Scientist: The target is a DUF4166 domain-containing protein from Myxococcia: MTHTSMTLYQRVLKDEFALLHPMLQRFHASHYGGGGRGPFEVIRGTNVFSRLMGLMMGLPPAAKHVEVVLDVETRQGDEYWSRTFGDWPMHSRQRERDGLLLEYSGPACVGFRLSVEDGELVFTSKRAWLLGIPLPSFFVPIVHVKTNVGEDGWQLDARIDVRWIGLLIHYKGFIRGEPKLADASKEK

The starting design is a 64-residue minibinder: MSLIERVKSYFLGEPPKKTVAEANYEYNITKDELRDNPDDEELREAAIDLLLVILRAAVEVVEE

Structure prediction before any mutation:
Amino acid sequence: MTHTSMTLYQRVLKDEFALLHPMLQRFHASHYGGGGRGPFEVIRGTNVFSRLMGLMMGLPPAAKHVEVVLDVETRQGDEYWSRTFGDWPMHSRQRERDGLLLEYSGPACVGFRLSVEDGELVFTSKRAWLLGIPLPSFFVPIVHVKTNVGEDGWQLDARIDVRWIGLLIHYKGFIRGEPKLADASKEK
Amino acid sequence: MSLIERVKSYFLGEPPKKTVAEANYEYNITKDELRDNPDDEELREAAIDLLLVILRAAVEVVEE
């Protein structure tokens, strides 16, 4: 069913949205965004190129144990993602363009094709830009995200690599996540 | 002042007090506001200042 203000993920995934696990559908169908929190481990690539790209993308430092607080705000069909790793904010915004999900992190942008496999959301990196300049496919970050849905949230395992440069970041943990609802928005 | 002159002046002056994390966060917000207000010179200048914080940190990484 199409309505006048479909969420970002509904617009990008189209018919595949219905294939998502119900919890992911509820989270990504909220016009008011969502949030959650939980414990994570963060591993960073240490070579010079990984450190440089991580700086440009605003990636958090390595941490054996850190609490991540997720807050997603929806504004005019775009999503503003705030992932706070302890005291480190990793802020990004997401929008749709030409069937891709574009994610802006500092001066960097990555364009993803979204798909669904076994009820889980899959991001496939297609293009990237730095300061608005398109990067060769060789430098497009490769993103692997796995979510395993549980009773009160999901395990999240996210890894970002660049071909032949190696690991940029690997963060994994659990998010007790919930969508924001219209009735909760009306109360405040 | 041209962008080139601004970069030169920045690197010849005192280092900024703002952290890279703060600069990345504010840069995202500022660039988003510029999307809606593309002719706002104050927002553009703020974005450049924030980018310079990030670039200075990158130079320090290369020099290690």

How does it sit?

Colleague: Every structure and binding effect here is computed, not measured. Binder helix 2 runs along the target's strand residues Trp88, Pro89 and His91 and its Gly106–Pro107 loop. Helix 3 lies against target Leu52, Leu55 and Met56. Salt bridges include binder Asp32 to target Arg93 and binder Glu64 to target Arg51.

Scientist: How would you classify the first candidate, A21G+N24H+V61I?

Colleague: As affinity-enhancing in the prediction, so it becomes the parent. Like Asn24, binder His24 hydrogen-bonds to the target's Leu55 backbone, but it adds a bond to Gly58 and packs against Met56, Met57, Ser105 and Gly106. Gly21 eases off target Trp88 and Pro89, while Ile61 keeps valine's partners. The polar ring plausibly fills the site better, though no edit is isolated.

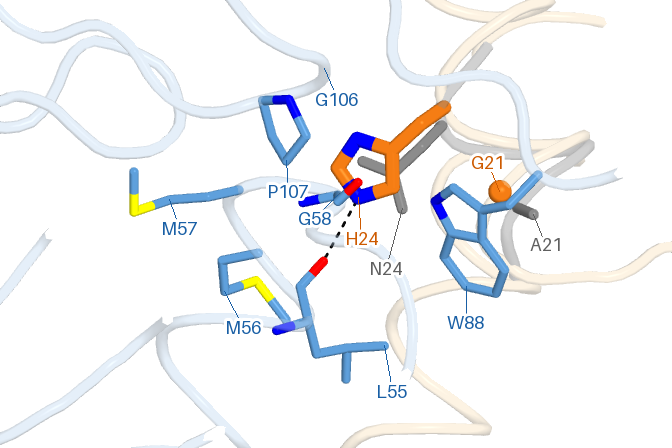
N24H and A21G near target Leu55, Gly58 and Trp88, with old side chains gray, new ones orange and target residues blue. Dashes in these pictures mark polar contacts in a single prediction; the text goes by what most predictions agree on, which may be fewer bonds.

Scientist: Would Y27Q+N28Y+V62M bind less well than the parent?

Colleague: Yes, it is predicted to, and its placement is uncertain. Binder Tyr27 had covered target Gly106 and Pro107, Asn28 had bonded to the His91 and Gly106 backbones, and Val62 had touched Leu52. Losing a ring that suits proline may contribute.

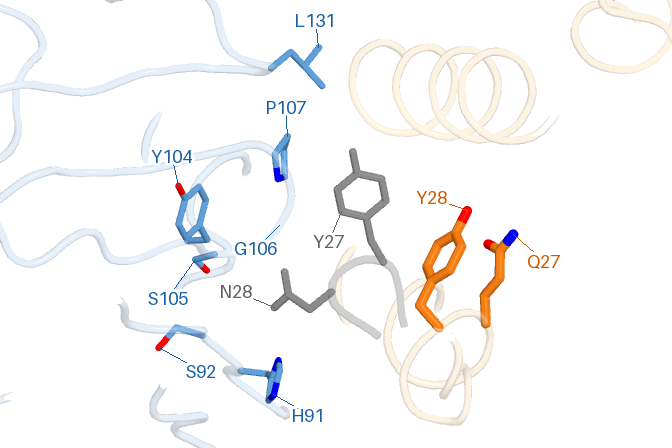
N28Y and Y27Q overlaid on the parent's pose, near target His91, Gly106 and Pro107.

Scientist: What would G21A+H24F+A57N do to target engagement?

Colleague: Probably weaken it greatly, and no reliable pose emerges. Phenylalanine cannot make binder His24's side-chain hydrogen bonds, and Asn57 puts a polar group where alanine met target Leu55. Either could hurt, as could restoring a methyl at binder position 21.

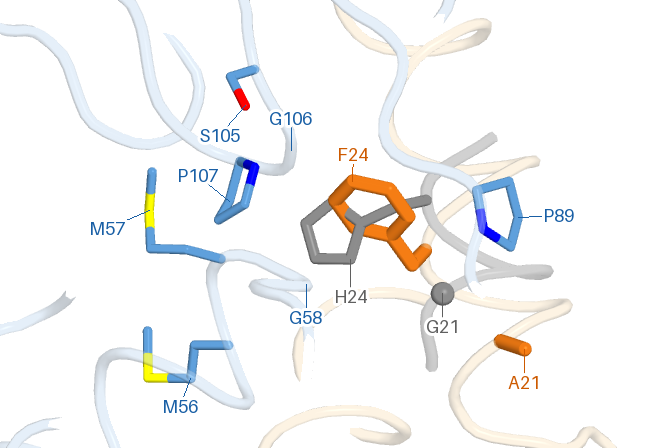
H24F and G21A near target Met56, Gly58 and Pro89.

Scientist: Does S9K+E22Q+N28S sacrifice binding strength?

Colleague: No, predicted strength improves greatly, making this the parent. Binder Ser28 keeps asparagine's bond to the target's Gly106 backbone and rests against His91 instead of bonding to it. Position 9 stays off the interface, and position 22 still only grazes target Pro89. A smaller side chain may seat better, but the contacts hardly explain so large a gain.

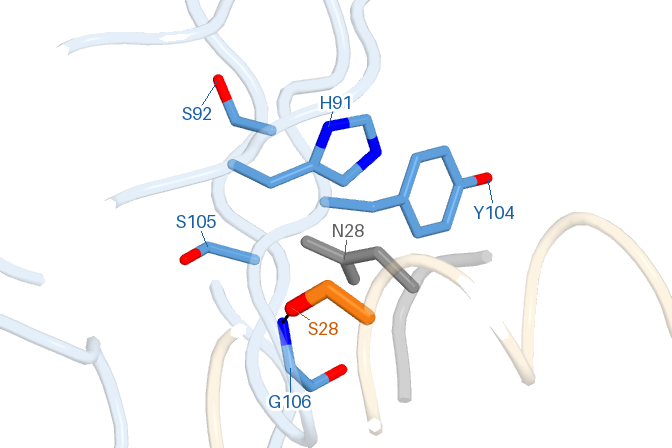
N28S beside target His91, Ser105 and Gly106.

Scientist: Is I29A+K31Y+I61V enhancing, reducing or neutral?

Colleague: Strongly affinity-reducing, by prediction. Binder Tyr31 trades lysine's bond to the target's Gly106 backbone for packing on Gly106 and Pro107. Binder Ser28 also loses its Gly106 bond, and His24 leaves target Ser105. Ala29 and Val61 keep their partners with less bulk, so the interface may loosen in several places.

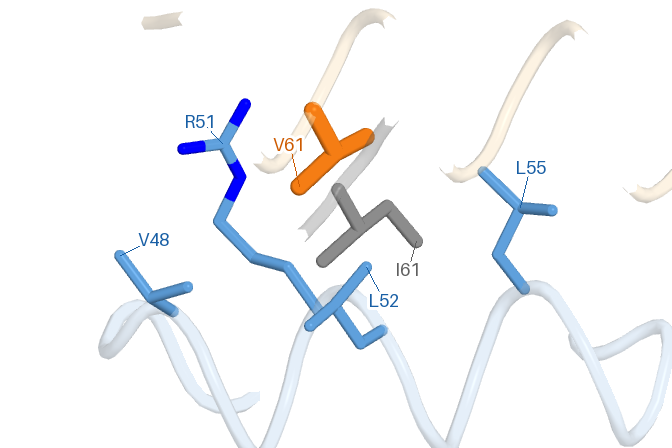
I61V beside target Arg51 and Leu52.

Scientist: Would L12F+I29V+A46E bind less well?

Colleague: No, it should bind about as well, and the parent stays. Binder Val29 meets target His91 just as isoleucine does, and positions 12 and 46 make no lasting target contact.

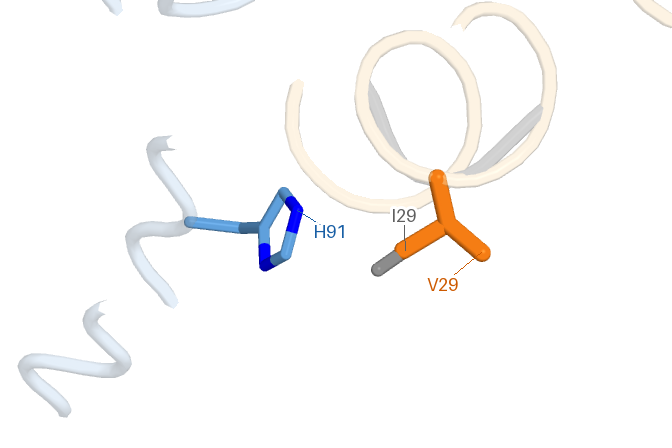
I29V beside target His91.

Scientist: What do you expect from S28N+K31V+I61M?

Colleague: Probably much weaker engagement. Binder Asn28 regains its bond to the target's His91 backbone, Val31 loses lysine's bond to Gly106, and Met61 reaches Leu55 as well as Arg51 and Leu52. The added contacts evidently don't compensate. The result fits a preference for serine at 28 without proving it.

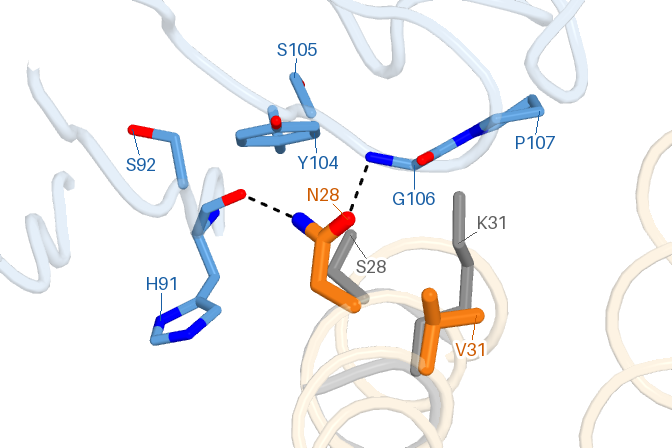
S28N and K31V near target His91, Gly106 and Pro107.

Scientist: Does G21A+H24F+I61V cost binding strength?

Colleague: Yes, a great deal in the prediction, with no dependable pose. In the parent, binder His24 bonds to the target's Met56 and Gly58 backbones. Both candidates carrying G21A+H24F fare badly, which suggests that a purely hydrophobic ring suits this site poorly, although those two edits are never separated.

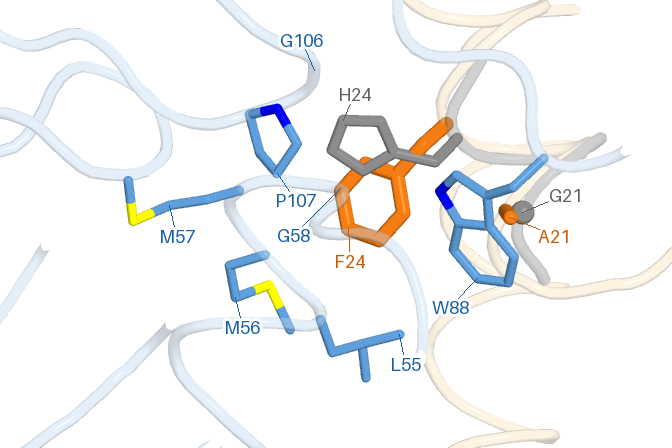
H24F and G21A overlaid on the parent's pose, near target Met56, Gly58 and Trp88.

Scientist: How would you class A46E+V62I?

Colleague: Neutral for predicted affinity, so the parent is unchanged. Binder Ile62 touches target Leu52 as valine does, and position 46 remains clear of the target. That leucine seems to accept either branched side chain.

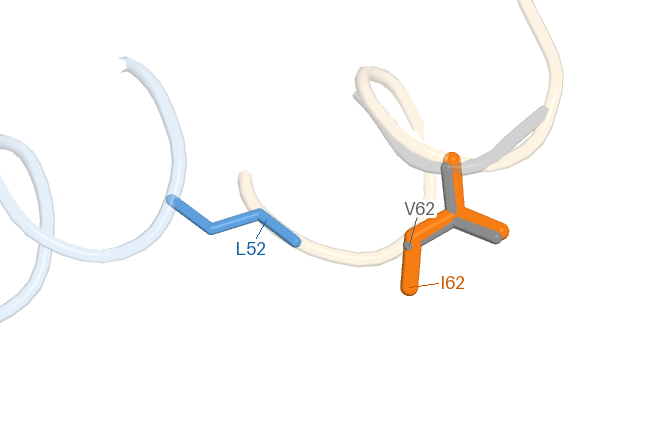
V62I beside target Leu52.

Scientist: Would Y25I+L55D+A58D bind less well than the parent?

Colleague: Yes, far less well by prediction, and it finds no convincing placement. Binder Tyr25 had lain against target Pro89 and His91. Binder Leu55 and Ala58 had only skimmed the hydrophobic patch around target Met56, but aspartates there would probably be costly to shield from water.

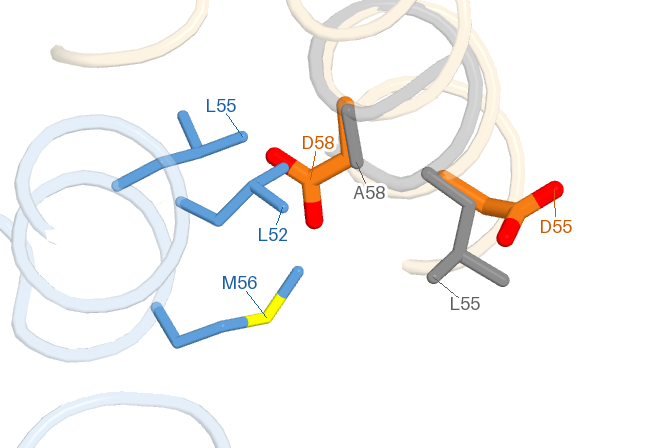
A58D and L55D overlaid on the parent's pose, near target Leu52, Leu55 and Met56.

Scientist: What consequence do you predict for S28Y+R35Q+L55F?

Colleague: Probably much weaker engagement. Binder Tyr28 reaches target Tyr80, Ser92 and Arg93, Gln35 replaces a like-charge encounter with a hydrogen bond to Arg93, and Phe55 presses on Met56. Yet binder positions 24, 28 and 31 all lose their hold on target Gly106. The bulky tyrosine may push helix 2 off that loop.

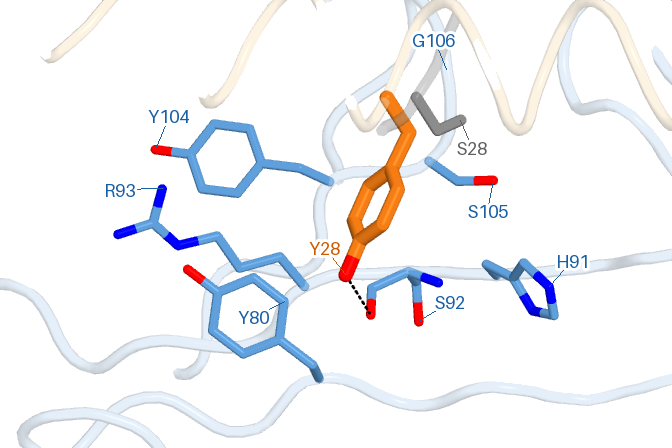
S28Y among target Tyr80, His91, Ser92 and Arg93.

Scientist: Does L51K+I61M+E64R give up binding strength?

Colleague: Yes, the predicted loss is large and the pose unresolved. Lys51 puts a charge where binder leucine met target Leu131, and Arg64 replaces the salt-bridge partner of target Arg51 with a like charge. Both look unfavorable, and Met61's share is unclear.

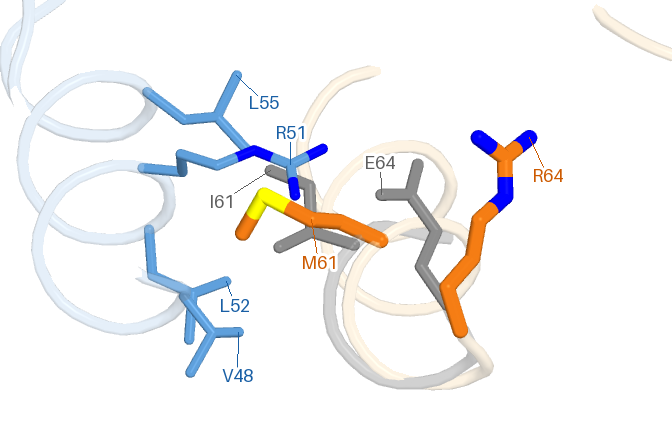
I61M and E64R overlaid on the parent's pose, near target Arg51 and Leu52.

Scientist: Which class does F11L+K31M+V62I fall into?

Colleague: Affinity-enhancing, as modelled, and it becomes the parent. Binder Met31 gives up lysine's bond to target Gly106, so that bond appears dispensable. Binder Asp32 gains a backbone hydrogen bond with target Arg93, Asp36 forms a salt bridge with it, and Arg35 packs against Tyr104. Ile62 still meets target Leu52 and was neutral alongside A46E, which points toward K31M or the noncontacting F11L.

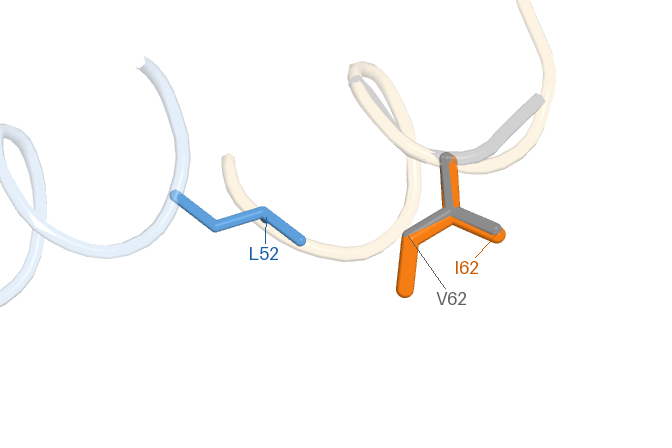
V62I next to target Leu52.

Scientist: Would S28A+I29M+R35L bind less well?

Colleague: Yes, it is expected to bind far less well. Binder Ala28 lacks the hydroxyl that bonded to target Gly106, Leu35 loses arginine's contact with Tyr104, and Asp32 loses its backbone bond with Arg93. Met29 still touches target His91. These losses may outweigh any relief of charge repulsion at position 35.

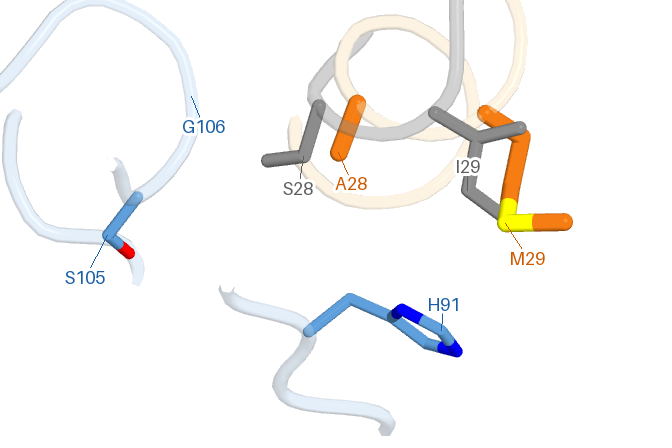
S28A and I29M near target His91 and Gly106.

Scientist: How would I4E+V53I affect engagement?

Colleague: It probably strengthens engagement, and this becomes the parent. Neither binder position makes steady contact with the target before or after, so the contacts don't explain the gain.

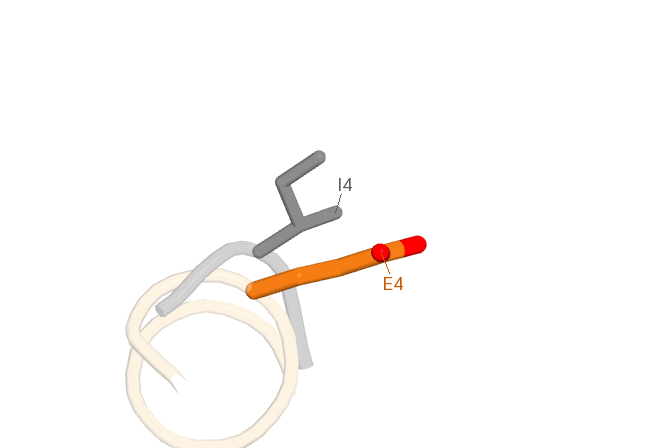
I4E, with no target residue close enough to draw.

Scientist: Does I54M+I61V sacrifice strength?

Colleague: Yes, predicted strength falls. Binder Met54 keeps target Met56 but loses Leu55, while Val61 shifts from Arg51 and Leu52 onto Leu55. Binder Ala57 also leaves target Leu55, and Asp32 leaves Tyr80. Despite some new contacts nearby, the isoleucines seem to seat helix 3 better.

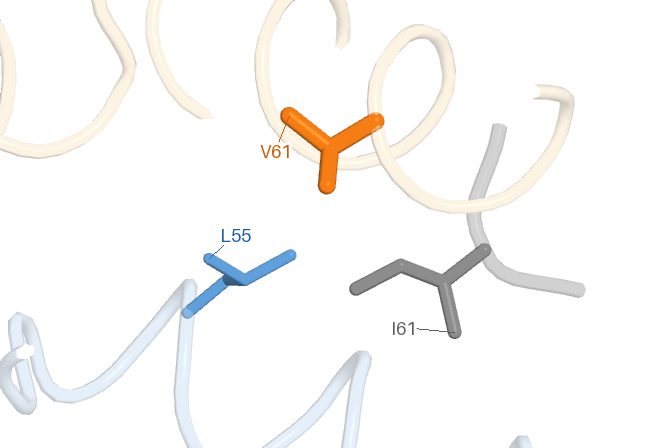
I61V beside target Leu55, with the parent overlaid on the new pose.

Scientist: Which design comes out best overall?

Colleague: The one carrying I4E+S9K+F11L+A21G+E22Q+N24H+N28S+K31M+V53I+V61I+V62I. It has a confidently modelled interface and is predicted to bind far better than the start. Its sequence is: MSLEERVKKYLLGEPPKKTVGQAHYEYSITMDELRDNPDDEELREAAIDLLLIILRAAVEIIEE

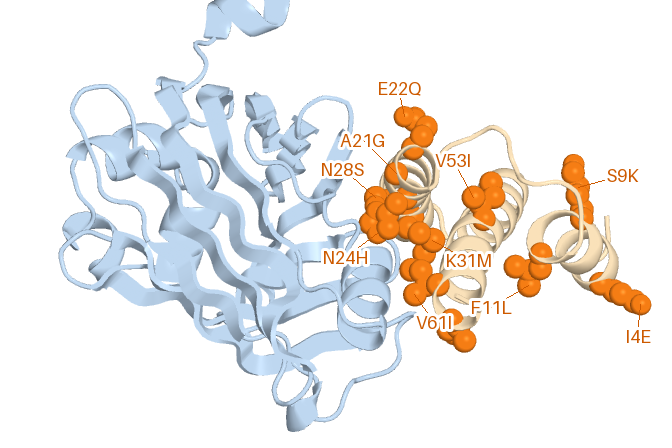
The final complex, with the target pale blue, the binder pale orange and side chains that differ from the start as orange spheres.

Scientist: So what does this target want from a binder?

Colleague: On helix 2, the predictions favor polar groups that fit against exposed target backbone: His24 for Met56 and Gly58, and a small Ser28 for Gly106. Binder Tyr25 and Tyr27 cover target Pro89 and Pro107, and isoleucine or valine at 29 meets His91. Binder Asp32 and Asp36 complement target Arg93, with Arg35 against Tyr104.

On helix 3, they favor aliphatic side chains: binder Leu51 against target Leu131, and Ile54, Ala57, Ile61 and isoleucine or valine at 62 against the Leu52–Leu55–Met56 patch. Binder Glu64 supplies the negative charge for target Arg51.

They disfavor phenylalanine at binder position 24, tyrosine or alanine at 28, charged or polar groups facing the hydrophobic patch, and a positive charge at 64. These preferences are inferred from combined edits, and extra contacts alone are no sign of a better design.